The target is a transposase IS200-like domain-containing protein from bacteria of the PVC group. Its binding site covers the edge and face of a β-sheet, along with a neighboring helix and loops.

Target sequence: MSRKPRIEYRGAVYHVMNRGDRGGKTCKDKLDYELFLSAMDEVCERTGWRLHAYVLLPNHFHWLLETPEANLVLGMKWFLGAYSQRFNARHGQRGHVFQGRYKAVVIESDSGAYFETVSTFPVLARA

Starting minibinder, 66 residues: ELRAYAAFEDGEIRAIFGVRVNGKRTRLSPAAKDYFLRVVRRVLREDFGADSEELFRRFKRLMEEQ

A model of the two together, with the target as the first chain:
């Protein structure tokens, strides 16, 4: 069985993305976008996340996210749950708002060297 | 400070994009910013087609001001 754990470390920078369940909308109108942005502010306050940039679309979102503490998984669980509950309550719905597995790709400096920049550069510089 | 733009079509919001601009220097590498700019350009082009280039240029300018 193959399983891919999430990479988490202090100061990591990610491209985070998720989509609506079955391509459904995660934001149907202006108030939904406001609720989404409010939940983004809340998770940042709860986790210490630094959200550098984002694009919100009706059925998916993209974040440029920094985690000063290694808490991507914890914060994502809270955010997706909180927004889903609020969206469903507002629209009189039950069930999944987002597809089950969000994307989180570690972004680093130059082509293909992101772990070497963080985990190996300081070690190699001292060695 | 968060700076955001909304793109509209037929009176409805089609996208909101934003950049956190503050007085403190970001620690993002040029490559990380470049990666995300490529993501945003693709996403905006998929949603807005050729009309997306002006939206992308505004977003890119904000990212460069970080």
């Amino acid at each position: 069985m193959s399983r891919k754990p999430r990479i988490e470390y202090r100061g990591a920078v990610y491209h985070v993305m998720n989509r609506g369940d079955r391509g459904g909308k995660t934001c149907k109108d202006k108030l939904d976008y406001e609720l989404f942005l409010s939940a983004m502010d809340e998770v940042c306050e709860r986790t210490g996340w630094r959200l550098h940039a984002y694009v919100l679309l009706p059925n998916h979102f993209h974040w440029l996210l920094e985690t000063p503490e290694a808490n991507l998984v914890l914060g994502m669980k809270w955010f997706l749950g909180a927004y889903s509950q609020r969206f469903n309550a507002r629209h009189g719905q039950r069930g999944h708002v987002f597809q089950g597995r969000y994307k989180a790709v570690v972004i680093e400096s130059d082509s293909g060297a992101y772990f070497e920049t963080v985990s190996t550069f300081p070690v190699l510089a001292r060695a | 400070e968060l700076r955001a733009y909304a793109a509209f079509e037929d009176g409805e919001i089609r996208a909101i994009f934003g950049v956190r601009v503050n007085g403190k220097r970001t620690r993002l590498s040029p490559a990380a910013k470049d990666y995300f700019l490529r993501v945003v350009r693709r996403v905006l082009r998929e949603d807005f087609g050729a009309d997306s280039e002006e939206l992308f240029r505004r977003f890119k300018r904000l990212m460069e001001e970080q």

In the starting design, the binder's second strand lies along the sheet edge, hydrogen bonding to the backbone of target H52, Y54 and L56. Its first helix rests against target residues including H15, H62 and I107. None of these binders has been made or assayed, so all structures and effects on binding are predictions. Each variant applies substitutions to the incumbent, the best binder so far.

## R14→K/A32→Q

What happens with R14→K in the second strand and A32→Q in the first helix? Predicted affinity increases, and this variant becomes the incumbent. Binder A32 only grazes target I107, whereas glutamine reaches target V13, I107, E108 and S109 and hydrogen bonds to the I107 backbone. Binder K14 keeps the same faint contacts as the arginine. The longer, polar side chain at position 32 is the likelier cause, though the two substitutions are not tested separately. Both carry forward.

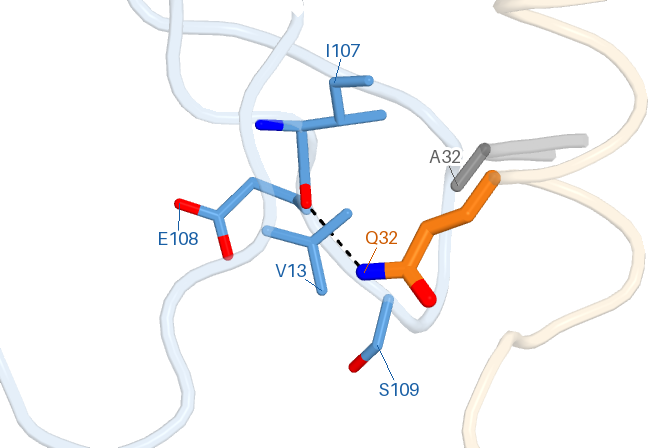
Binder A32→Q, with the old side chain in gray, the new in orange, and target V13, I107, E108 and S109 in blue. The close-ups each come from a single predicted structure, whose polar contacts are dashed; the discussion ignores those that don't recur across predictions.

## E12→R/I16→F

How does the second strand take E12→R/I16→F? The variant is far less likely to bind, by the model. Binder I16 lies against target Y33; phenylalanine adds target L37, Y54 and L56 and keeps the backbone bond to L56, but the binder settles in a different position. Binder E12 has no lasting partner, while arginine sits near the positive charge of target K25. Both bulk and repulsion may contribute.

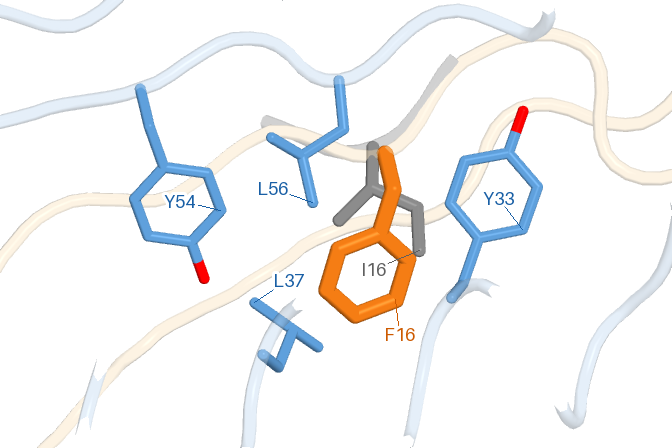
Binder I16→F beside target Y33, L37, Y54 and L56.

## D10→E/I16→F

What if I16→F comes with the loop substitution D10→E instead? Predicted affinity decreases. Neither acid at binder position 10 engages the target. The phenylalanine again spreads across target Y33, L37, Y54 and L56, while binder V39 loses target H62. The ring may disturb the fit elsewhere, but this pair cannot establish that.

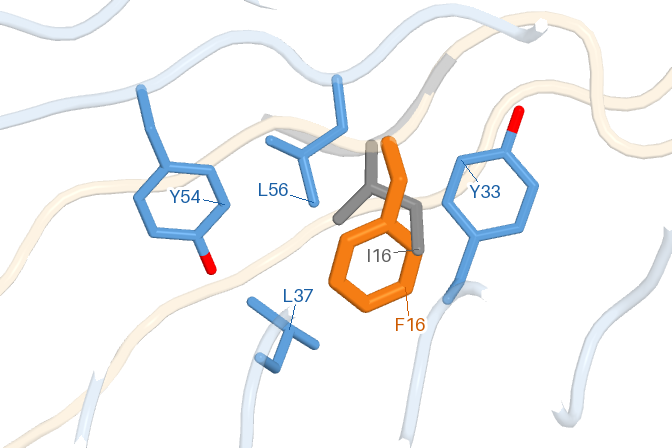
Binder I16→F with target Y33, L37, Y54 and L56 around it.

## A31→K/Y35→L

What do A31→K and Y35→L do in the first helix? They bring a large decrease in predicted affinity. Binder Y35 rests on target H15 and I107 and hydrogen bonds to H15; leucine, lacking both ring and hydroxyl, keeps only I107. Binder K31 meets target D110 more fully than alanine does, but binder V39 and V43 lose target H62 and L57, respectively. Losing the tyrosine plausibly loosens the helix more than the pairing of opposite charges can offset.

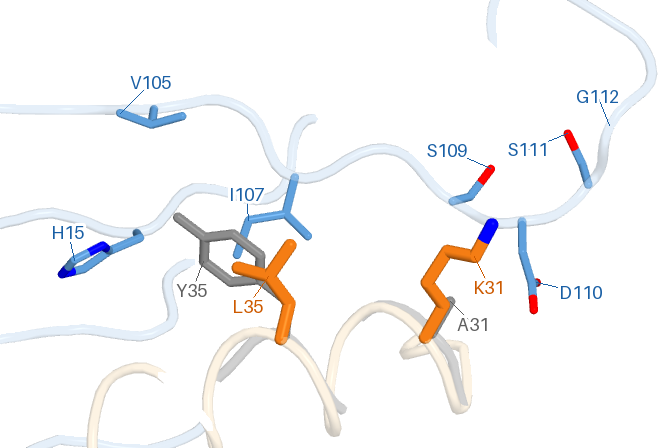
Binder A31→K/Y35→L near target H15, V105, I107, S109 and D110.

## I16→F

How does I16→F fare alone? By the model, it makes binding less likely. The ring keeps target Y33 and adds L37 and L56, and the backbone bond survives, so lost contacts do not explain the result. All three variants with this substitution fall behind, suggesting that the smaller, β-branched isoleucine suits this strand position better.

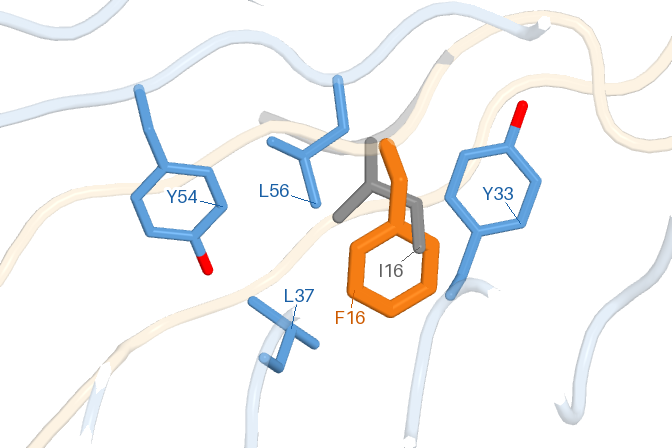
Binder I16→F among target Y33, L37, Y54 and L56.

## R27→N

Does R27→N, in the loop before the first helix, make a difference? Predicted affinity is essentially unchanged, and the incumbent stays. Binder R27 touches target E66 but also lies near the positive target R50. Asparagine keeps the E66 contact without the charge, perhaps giving up an attraction along with a repulsion.

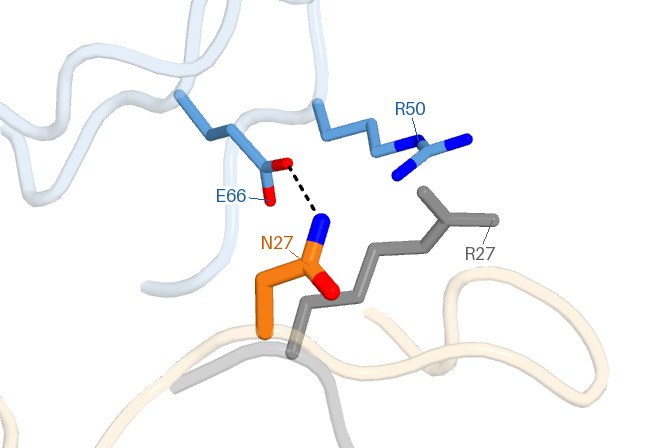
Binder R27→N next to target R50 and E66.

## Q32→R/F36→Y

What follows from Q32→R/F36→Y in the first helix? The model makes this variant much less likely to bind. Binder R32 keeps the bond to the target I107 backbone and adds one to S109, but loses E108. Binder Y36 keeps target A53, W63 and L64, trading close packing against H62 for a bond to its backbone. The binder moves, and its S29, V39 and V43 lose contacts. A hydroxyl may fit poorly in this largely nonpolar spot, although the arginine could share the blame.

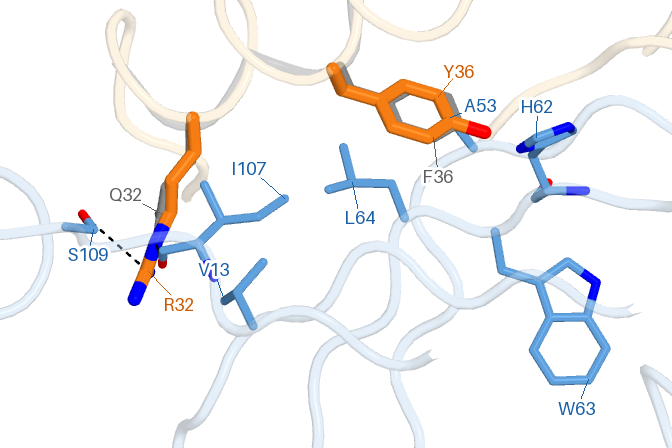
Binder Q32→R/F36→Y with target V13, A53, H62, W63, L64, I107 and S109.

## R27→P

And what does R27→P do to the loop? The variant is about as likely to bind as the incumbent, by the model, and is not kept. Proline leaves target E66 and the repulsion from R50, and leans on target H52 instead. With arginine, asparagine and proline all faring alike, this position appears tolerant.

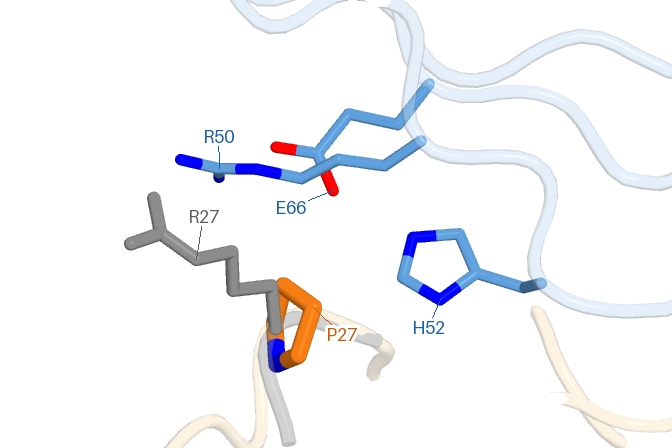
Binder R27→P near target R50, H52 and E66.

## K14→W

What is the effect of K14→W in the second strand? Predicted affinity decreases sharply. Lysine and tryptophan both merely brush target Y33, L56, L57 and P58, so the contacts offer no explanation. One possibility is that a flexible, charged side chain suits this peripheral position better than a large ring with nowhere to bury itself.

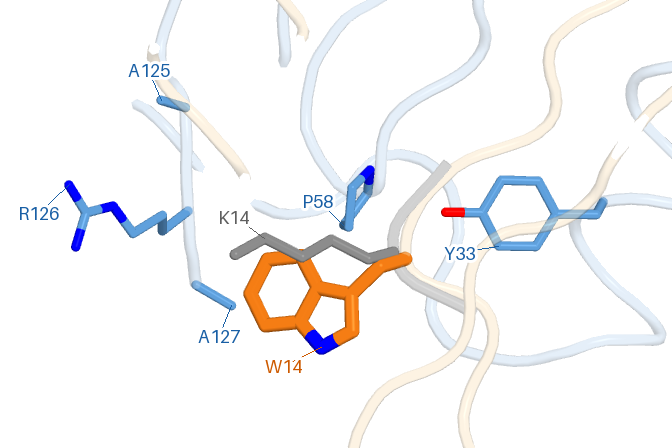
Binder K14→W with target Y33, P58, A125, R126 and A127.

## I13→N/F36→Q

How does the design respond to I13→N in the second strand and F36→Q in the first helix? It becomes far less likely to bind, by the model. Binder I13 lies against target K30 and Y33, and asparagine holds neither. Binder F36 nestles among target A53, H62, W63 and L64, of which glutamine retains only L64. Binder L2 and V39 lose contacts too. Both substitutions replace a hydrophobic side chain with an amide, so lost nonpolar burial is a likely cause, though their shares are unknown.

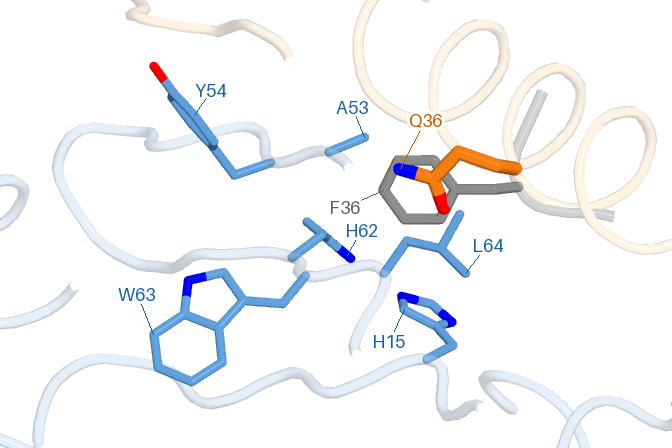
Binder F36→Q facing target H15, A53, Y54, H62, W63 and L64.

## L28→F

What about L28→F, in the loop leading to the first helix? Modelled affinity decreases. Leucine fits against target V13, H52 and L64; phenylalanine keeps H52 and L64 but loses V13. Elsewhere, binder M63 picks up target A53. A flat ring probably matches this patch less well than a branched aliphatic side chain.

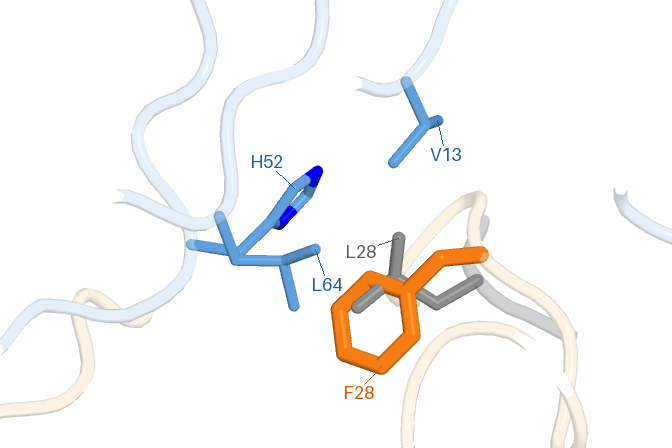
Binder L28→F against target V13, H52 and L64.

## G18→A

What does G18→A do in the second strand? It makes the design more likely to bind, by the model, and is carried forward in a new incumbent. Glycine offers only a backbone hydrogen bond to target Y54. Alanine preserves it and sets a methyl group against the same residue. That extra packing may explain the gain, helped by alanine's less flexible backbone.

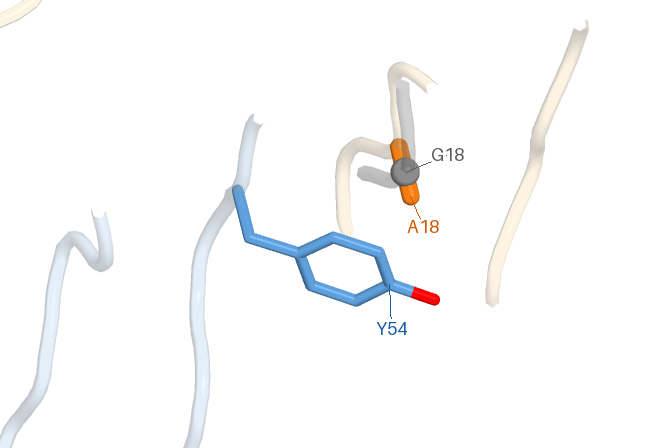
Binder G18→A beside target Y54.

## E12→R/A15→V

Where do E12→R and A15→V, on the same strand, leave the design? Its predicted affinity decreases. Binder position 12 skims target K28 with either side chain, and position 15 stays against target L57. Binder D47 gains target L57, while binder F36 loses target Y54. The bulkier valine might alter how the helix sits, but the local contacts give no clear cause.

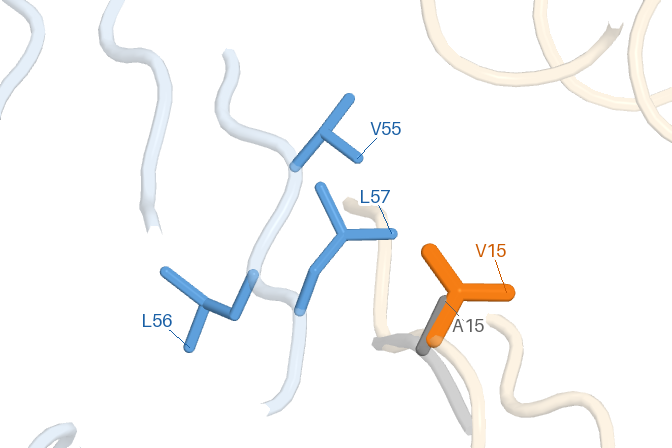
Binder A15→V alongside target V55, L56 and L57.

## E12→R

What does E12→R do by itself? Predicted affinity holds roughly steady, so the incumbent keeps E12. Arginine exchanges a glancing contact with target K28 for a place near the positive target K25, at no evident cost. This points to A15→V, alone or in combination, as the source of the preceding decrease.

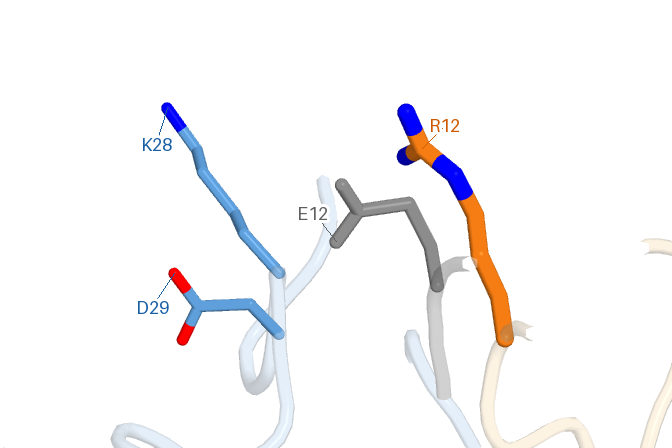
Binder E12→R near target K28 and D29.

## V19→S/T26→S

How do V19→S in the second strand and T26→S in the following loop turn out? Binding becomes much less likely, by the model. Binder position 19 only grazes target H52 and A53 either way, and position 26 adds a faint contact with target R50 to one with H52. Farther off, binder V43 loses target L57, and binder Q66 loses its bond to the target H52 backbone. Valine favors strands more than serine does, so weaker support for the binder's fold is a plausible reason.

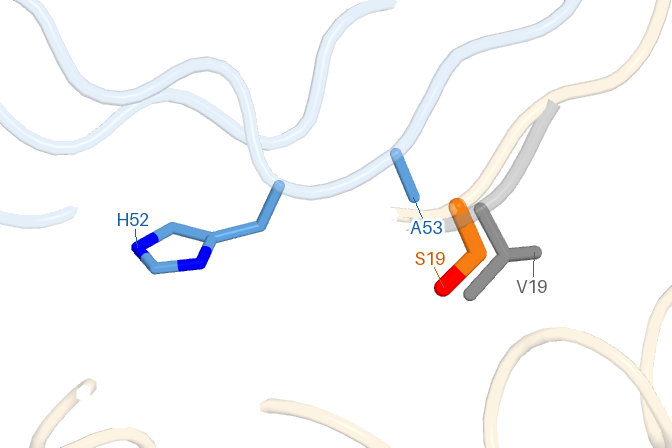
Binder V19→S beside target H52 and A53.

## D10→E/E65→A

What comes of D10→E in a loop together with E65→A in the second helix? There is a decrease in predicted affinity. Neither binder position makes lasting contact with the target before or after, so the interface does not explain it.

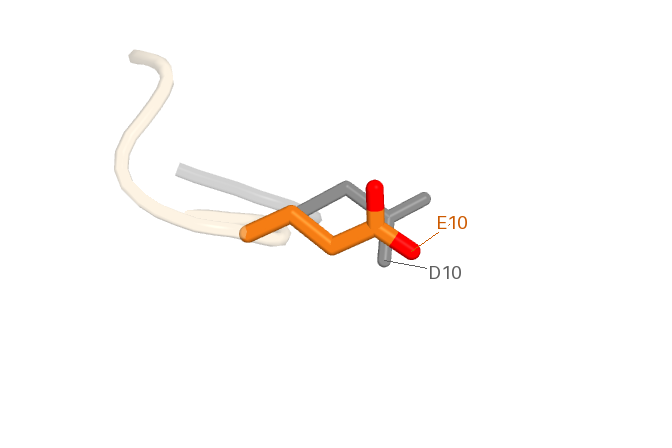
Binder D10→E, with no target residue near enough to draw.

## F8→G/K60→R

What happens with F8→G in the first strand and K60→R in the second helix? Predicted affinity decreases greatly. Neither position engages the target, yet binder R20 and Q66 lose their bonds to the backbone of target L51 and H52, respectively, while binder E1 and R3 form new ones to target Y54. Replacing a large hydrophobic residue with glycine may unsettle the binder's fold, though that effect is not isolated.

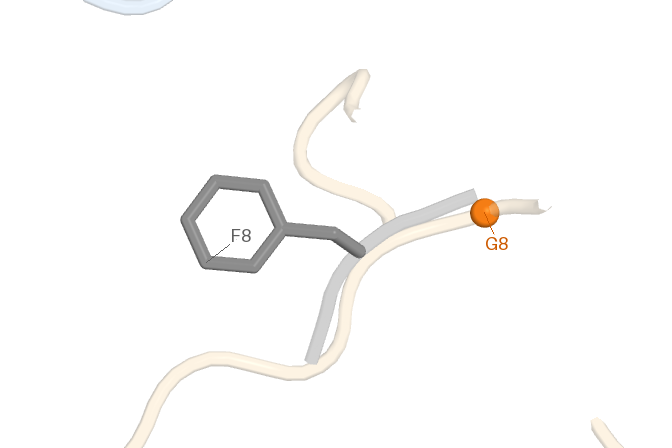
Binder F8→G, with no target residue close enough to show.

## The resulting design

The best design carries R14→K/G18→A/A32→Q and is, by the model, far more likely to bind than the starting one. Its interface is predicted with confidence.

Final sequence: ELRAYAAFEDGEIKAIFAVRVNGKRTRLSPAQKDYFLRVVRRVLREDFGADSEELFRRFKRLMEEQ

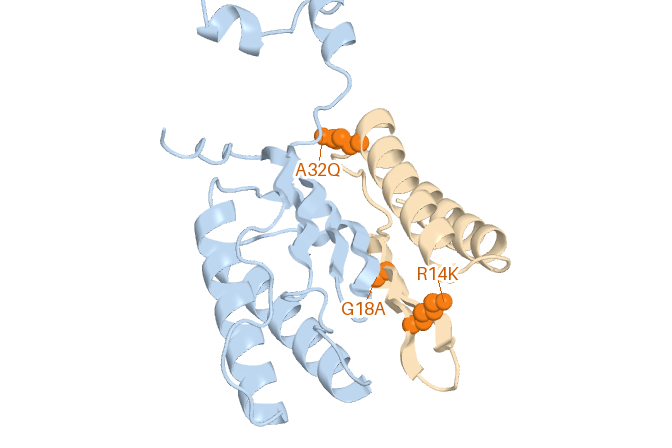
The final complex, with the target in pale blue, the binder in pale orange, and the side chains from R14→K/G18→A/A32→Q as orange spheres.

## What this target wants

The predictions favor a binder strand whose positions 16, 18 and 20 pair with the backbone of target L56, Y54 and H52. Along it, they prefer isoleucine to phenylalanine at 16 and alanine to glycine at 18. The best design also keeps hydrophobic I13 against target K30 and Y33, and small A15 against target L57.

On the sheet face, the favored binder has aliphatic L28 by target V13 and H52, nonpolar aromatic F36 among target A53, H62, W63 and L64, and Y35 offering a ring and a hydrogen bond to target H15. Binder V39 and V43 extend this hydrophobic surface, while polar Q32 reaches the backbone of target I107. Support for binder positions 13, 15, 32, 35 and 36 comes from paired substitutions and is less certain.

Binder positions 12 and 27 tolerate the single substitutions tried. The predictions argue against large rings at binder positions 14, 16 and 28, and probably against polar groups at 13 and 36 or trimming F8 and V19, which may support the fold while making little or no contact with the target.